# Binder substitutions at a helix-and-loop surface of a methyltransferase domain

The binder covers a largely nonpolar helix, the proline-rich loop that follows it, and a few neighbouring side chains on a methyltransferase domain-containing protein from Alphaproteobacteria. It is a helical minibinder of 71 residues. All structures and binding effects described here are computed rather than measured.

Target sequence: MSNADQVEYWNGPAGQKWVDQSDRLDAMLAPFADTVLARAGLKPDEFVMDIGCGAGALTLRAAAETGAGQGALGVDVSAPLIALARARAVASGAPARFELADASTYTASPAADIVISRFGVMFFDDPAAAFANIRQSVRQGGRMAFVCWQGLAVNDWALAPLQAAMPFLKEAPPPADPTAPGPFAFQDKDRVARILSDAGWANVAIDPVETAIVLPGDDALSTAGFMMQLGPLSRLLEAQGIDEAQVRDALIQLLQQHKAPDGRVTMKSACWRVTADNA

Starting binder: DETELYYRLSFIAFGVIMKSDIPDEEKKKYRLEIYDMNADELLDFIENNDLFKDYTPEDLEKILEEFYNSF

Here is the predicted structure of the unmutated complex.
Amino acid sequence: MSNADQVEYWNGPAGQKWVDQSDRLDAMLAPFADTVLARAGLKPDEFVMDIGCGAGALTLRAAAETGAGQGALGVDVSAPLIALARARAVASGAPARFELADASTYTASPAADIVISRFGVMFFDDPAAAFANIRQSVRQGGRMAFVCWQGLAVNDWALAPLQAAMPFLKEAPPPADPTAPGPFAFQDKDRVARILSDAGWANVAIDPVETAIVLPGDDALSTAGFMMQLGPLSRLLEAQGIDEAQVRDALIQLLQQHKAPDGRVTMKSACWRVTADNA
Amino acid sequence: DETELYYRLSFIAFGVIMKSDIPDEEKKKYRLEIYDMNADELLDFIENNDLFKDYTPEDLEKILEEFYNSF
Repeated sequence: MSNADQVEYWNGPAGQKWVDQSDRLDAMLAPFADTVLARAGLKPDEFVMDIGCGAGALTLRAAAETGAGQGALGVDVSAPLIALARARAVASGAPARFELADASTYTASPAADIVISRFGVMFFDDPAAAFANIRQSVRQGGRMAFVCWQGLAVNDWALAPLQAAMPFLKEAPPPADPTAPGPFAFQDKDRVARILSDAGWANVAIDPVETAIVLPGDDALSTAGFMMQLGPLSRLLEAQGIDEAQVRDALIQLLQQHKAPDGRVTMKSACWRVTADNA
Repeated sequence: DETELYYRLSFIAFGVIMKSDIPDEEKKKYRLEIYDMNADELLDFIENNDLFKDYTPEDLEKILEEFYNSF
């Protein structure tokens, strides 16, 4: 599976689904933007590059923190997401720019002071080559901070839809390479450290961030519908000819077990928070 | 903790059922049964059902890892 296949995927129906869900995704993922930015320690007038920026939520926040100067630059392969990100920057007046580009081959000029990413770095065909290229966009003495998911086992937001689908599956999903591009490709923190070291990054530090996420939705139906868009479940169900409505109904039932006292659905999540230096 | 155990046991049971040689209609019956089980019931099911008799704990952990890596 090539990088071109990832570009095609994110520029097709999947990319449009993420555009439609962008406000909900931003709300759900806000704590991870918080933790990336807290660790980044942005200073006034720093130039920030955001990898896999999607619709630009993290980019816009970074731009607001650094203010004038070069601001923030978001890079993503998805044309529909970049279009939304640009519209958001115009509406907000934030000093953020966006490039429709592949971070594995794109190089910023002038170089950034820091690279950040919120779940945007797990999709490269050759991660070591990609992070080596990204390092060329960061000045000597600059830095990087990002989050990536731990494994499926510790992320209930991904497990619950699979649990709900289980009674209906006609066959087990085929085995896959756990290091293949995808949400969980960086689950092995020792592998992440080796990738970054091989790419020339120094002082690699990896910390767990374990937190509850609050799923958006005004009712169980809208919450379940949102969750079914979050992973490969829709493709799995289509491949096996399974009615998504049945799985959604099962998920609605399951969500009752995850309700907080205020009626909002919360679920366990775990990611790695990664920092490194371009020494 | 109890939620993590529930998901682990549920997916282990699912993986073994789906790898087994039993007829598809019996696989469907088991899938529906385990979906309605809690963690204690799942543990009892795994400990006492003949489908699991030849699996060591290491084998079961491998089943779970293969399932997780399918996504």

Binder helix 1 lies against target L159, Q163 and M166, helix 2 meets target P167, and the binder's C-terminal end reaches target L152, L162 and P173. Each variant is made from, and compared with, the running best, initially the starting binder.

## 1. F11G+N69D

Predicted affinity is far lower with F11G+N69D. Binder F11, in helix 1, packs against target L159, Q163 and M166, and binder N69, in helix 4, against target P178. The variant cannot be placed reliably. Glycine removes a central ring and may loosen the helix, although the substitutions are not separated.

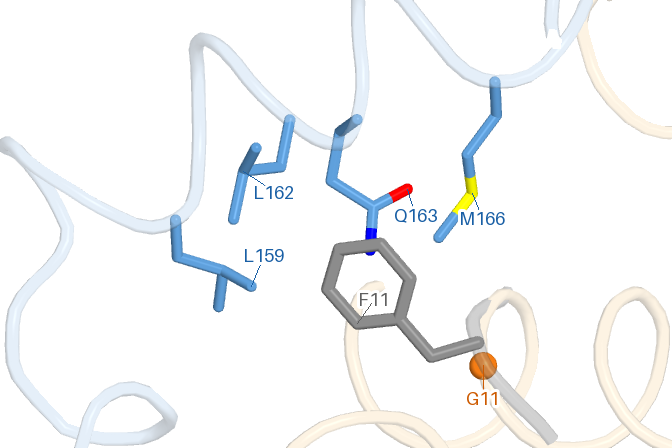
F11G beside target L159, L162, Q163 and M166, with the old side chain gray, the new one orange and target residues blue. Dashes in these pictures mark polar contacts in a single prediction; the description keeps to bonds found in a majority of the models.

## 2. Y35V+Y68R

Y35V+Y68R is predicted to impair binding severely. Binder Y35 contacts target Q163 and P167 and hydrogen-bonds to the target A250 backbone, while binder Y68 covers target L152, A153 and L159. No dependable binding mode emerges, perhaps because arginine brings charge to a nonpolar patch.

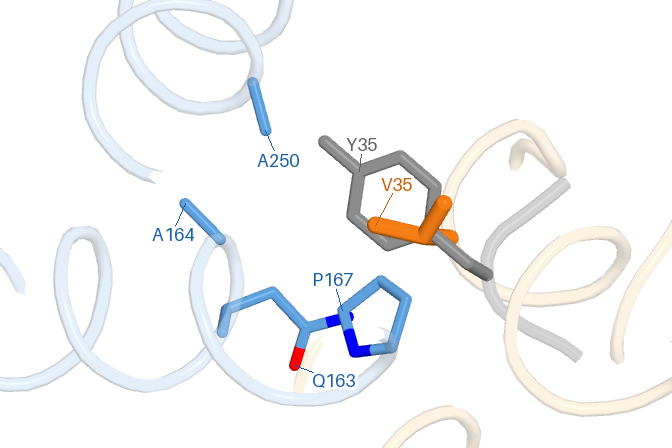
Y35V with target Q163, A164, P167 and A250.

## 3. Y7H+I34F

With Y7H+I34F, predicted affinity is lower. The shorter histidine still meets target L159 and Q163, but loses the tyrosine's packing on target A160 and hydrogen bond to target H258. Neither residue at binder position 34 contacts the target steadily, making Y7H the likelier cause.

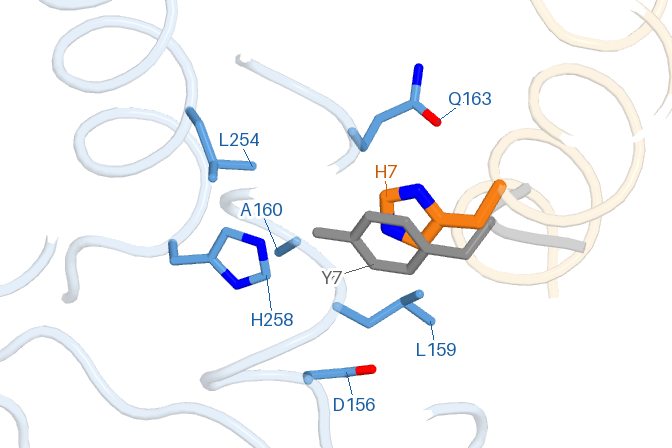
Y7H with target L159, A160, Q163 and H258.

## 4. L32F+Y35N+F71R

L32F+Y35N+F71R lowers predicted affinity. Binder F32 gains packing on target P167 and F168, while binder N35 retains only P167. Binder F71 sits among target L152, L162, P173, P232 and L236; arginine turns instead toward target A176 and the backbone of A180 and P181. Vacating that hydrophobic pocket plausibly outweighs the new contacts.

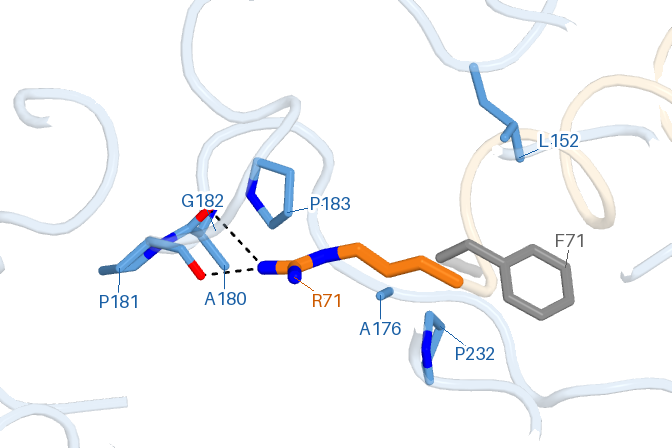
F71R with target L152, A176, A180, P181 and P232.

## 5. S10P+F11N+Y68N

Predicted affinity falls sharply with S10P+F11N+Y68N, and the binder's placement becomes uncertain. Binder S10 normally hydrogen-bonds to target Q163. Proline cannot do so and tends to disrupt helices, while the asparagines replace rings that cover target L159. Any of these could contribute.

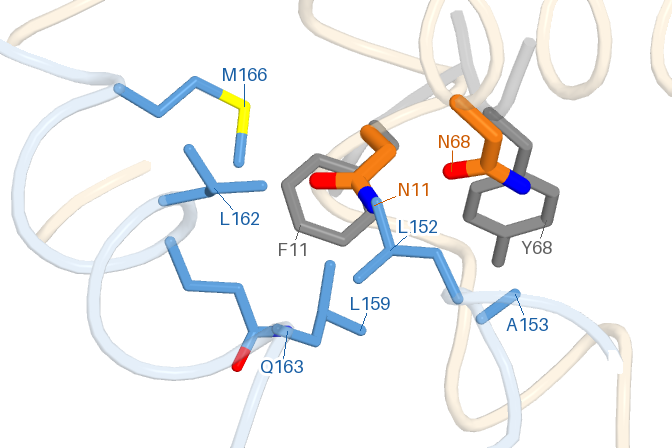
F11N and Y68N with target L152, A153, L159, Q163 and M166.

## 6. M18F+K28R+Y35N

M18F+K28R+Y35N is predicted to improve binding and becomes the running best. Binder M18 meets only target E171, whereas phenylalanine also covers target L169 and A172, plausibly burying more of the loop. Binder R28 grazes target P167, where lysine had no steady contact. Binder N35 keeps P167 but gives up target Q163 and A250. No substitution can be credited alone.

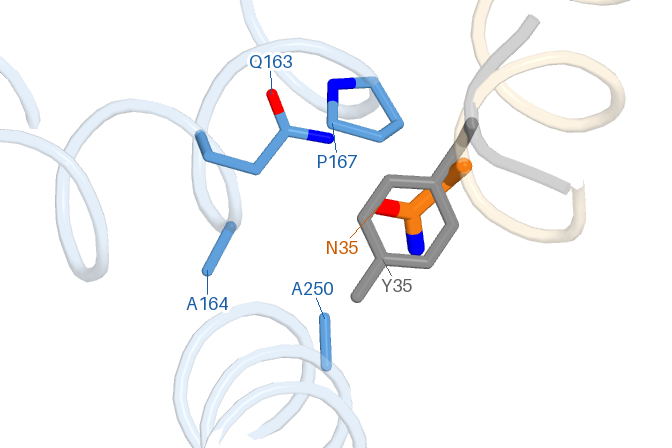
Y35N with target Q163, A164, P167 and A250.

## 7. R31A+Y68L

Predicted affinity is higher with R31A+Y68L, and both substitutions are carried forward. Alanine trades the arginine's hydrogen bonds to the backbone of target M166 and L169 for packing on M166 and P167. Leucine keeps target L152 and A153 but releases L159. Binder N35 now hydrogen-bonds to the target Q163 backbone, suggesting that smaller side chains let helix 2 settle closer.

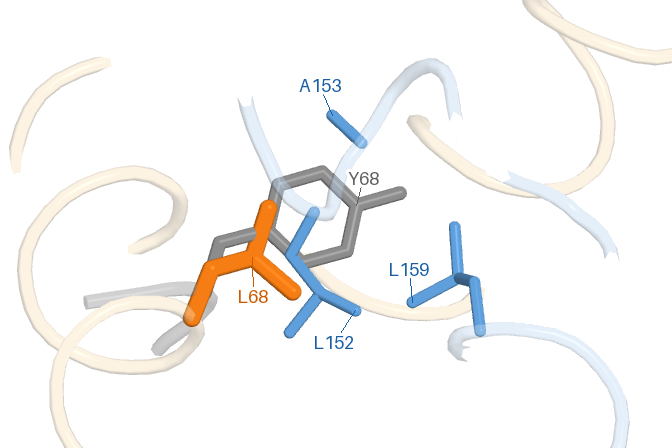
Y68L with target L152, A153 and L159.

## 8. F71Y

F71Y alone is predicted to impair binding greatly. The ring keeps target L162 but shifts from M166, P173 and L236 toward L152, P232 and L233. Only a hydroxyl is added, so the pocket appears intolerant of extra length or polarity.

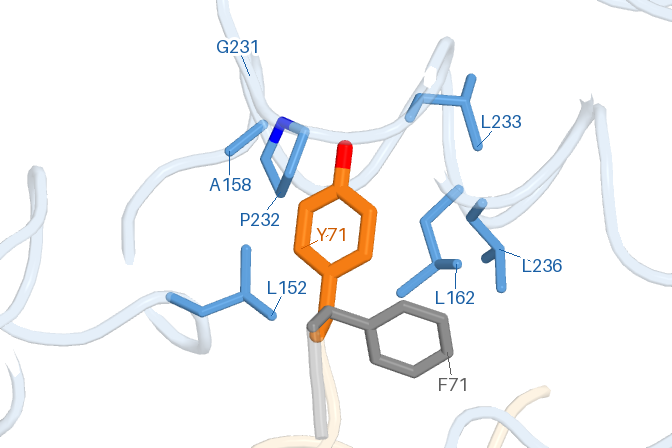
F71Y with target L152, L162, P232, L233 and L236.

## 9. F14R+F18Y

For F14R+F18Y, predicted affinity is much lower. Binder F14 rests on target Q163 and M166, and binder F18 on target L169. The variant yields no trustworthy arrangement. Both substitutions add polarity to the hydrophobic face of helix 1, a probable liability.

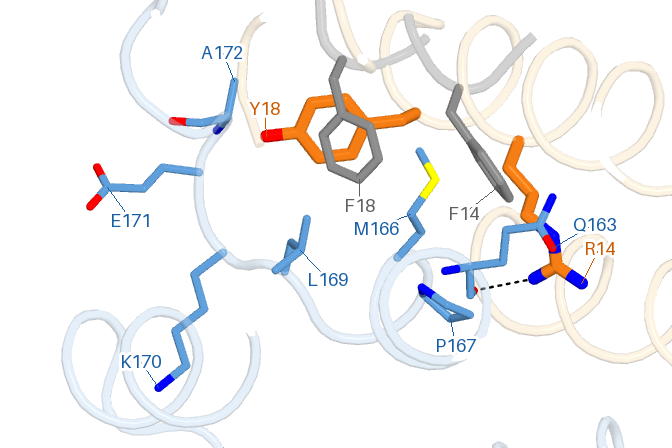
F14R and F18Y with target Q163, M166, L169 and A172.

## 10. E4T

E4T leaves predicted affinity about the same, and the running best is retained. The glutamate's salt bridge to target K268 gives way to glancing contacts with target A153, D156 and K268. This ion pair seems dispensable, perhaps because binder D1 also pairs with K268.

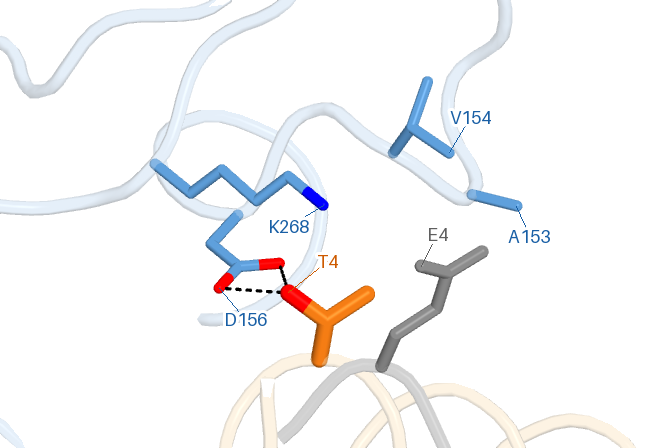
E4T with target A153, D156 and K268.

## 11. Y6Q+Y7I+F14R

Y6Q+Y7I+F14R brings a large drop in predicted affinity. Binder Y6's hydrogen bond to target Q163 is lost, isoleucine keeps target L159 and A160 but not D156 or Q163, and arginine retains only target M166. Binder N35 also loses its hydrogen bonds to Q163. Dismantling the contacts around this glutamine is a likely explanation.

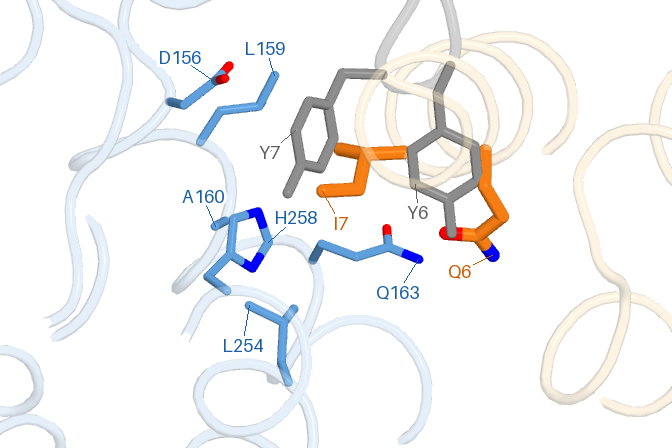
Y6Q and Y7I with target D156, L159, A160 and Q163.

## 12. Y6K+L32P+N69D

Y6K+L32P+N69D is predicted to impair binding. Lysine only brushes target Q163 and Q257, forfeiting the tyrosine's hydrogen bond. Proline loosens the contact with target P167 and may distort binder helix 2. Aspartate packs on target P178 as asparagine does, so it is the least obvious cause.

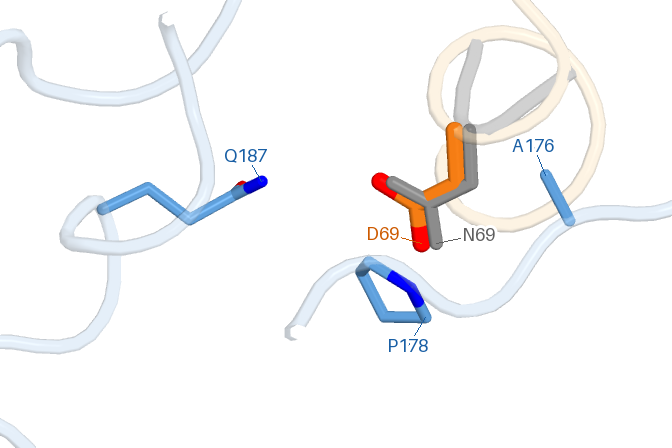
N69D with target A176, P178 and Q187.

## 13. R28K+N35Y+L68Y

Restoring starting residues through R28K+N35Y+L68Y makes predicted affinity far lower. Lysine loses the arginine's light contacts with the target loop. Binder Y35 packs on target P167 and A250 but lacks the asparagine's hydrogen bonds to target Q163, and binder Y68 regains target L159. Extra aromatic bulk apparently fails to replace those polar contacts, though no reversion is isolated.

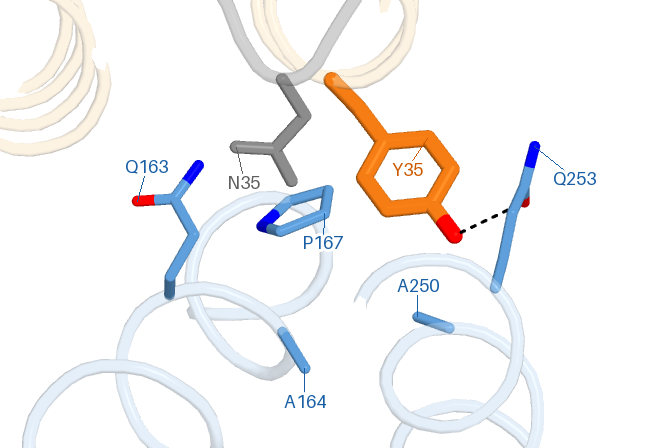
N35Y with target Q163, P167 and A250.

## 14. D1V+F71Q

Predicted affinity drops steeply with D1V+F71Q. Valine removes the binder's N-terminal salt bridge to target K268. Glutamine touches only target L152, abandoning L162, M166, P173 and L236. Given variant 8, disturbing the pocket is probably the greater cost.

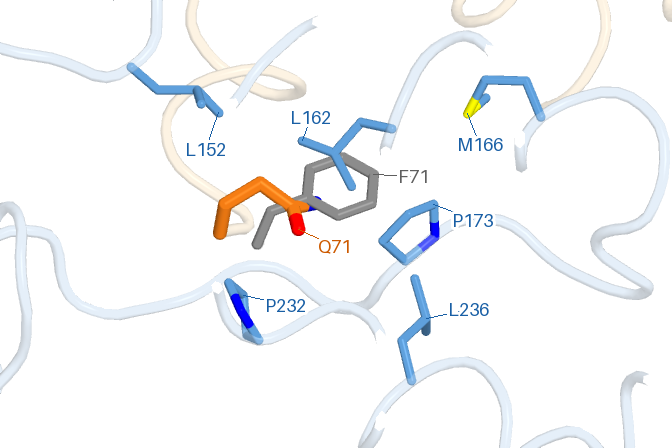
F71Q with target L152, L162, M166, P173 and L236.

## 15. D24M

D24M is predicted to improve binding and is carried forward. The aspartate, in binder helix 2, has no steady target contact, whereas methionine lies along target L169, K170 and E171. Binder R28 also gains packing on target F168 and a hydrogen bond to the L169 backbone, although the binder D1 salt bridge is lost. A flexible nonpolar chain probably suits this loop better than a carboxylate near target E171.

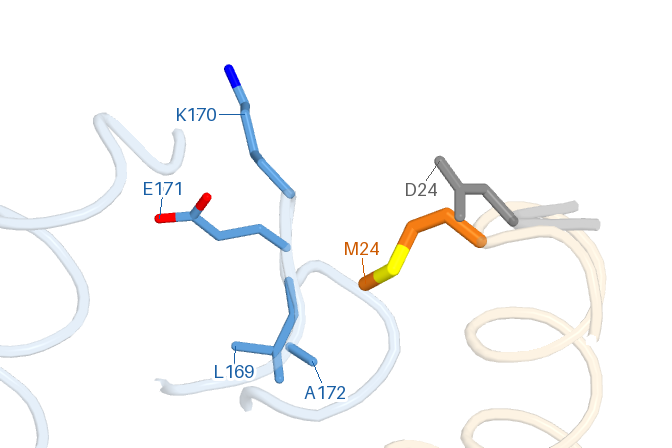
D24M with target L169, K170, E171 and A172.

## The best design

The best design overall carries M18F+D24M+K28R+R31A+Y35N+Y68L. Its interface is confidently modelled, and its predicted affinity is far higher than that of the starting binder.

Final binder: DETELYYRLSFIAFGVIFKSDIPMEEKRKYALEINDMNADELLDFIENNDLFKDYTPEDLEKILEEFLNSF

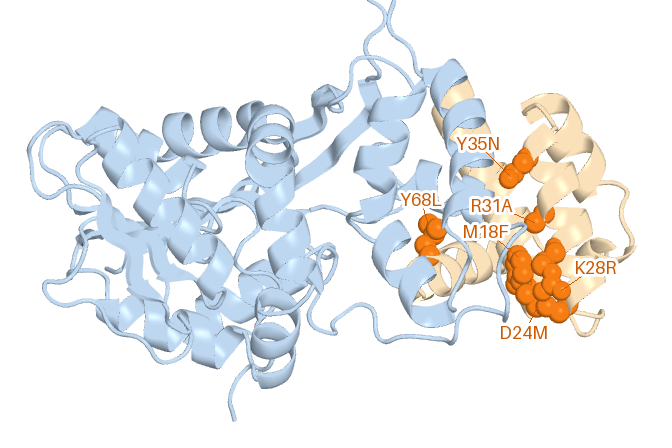
The final complex, with the target pale blue, the binder pale orange and side chains that differ from the start as orange spheres.

## What this target favors

The predictions favor phenylalanine at binder position 71, in the pocket formed by target L152, L162, M166, P173 and L236. They also favor an aromatic face on helix 1, with binder Y7, F11, F14 and F18 spanning target L159 to A172. Target Q163 is best surrounded by hydrogen-bonding partners, here binder Y6, S10 and N35.

Along target P167 to E171, methionine is favored at binder position 24, supported by R28. Compact side chains at binder positions 31, 35 and 68 fare well, though the evidence comes from combined substitutions. The binder E4 salt bridge appears optional.

The predictions argue against polar groups at binder position 71, even a single hydroxyl. Less directly, they also disfavor polar replacements on the aromatic face and glycine or proline within the contacting helices.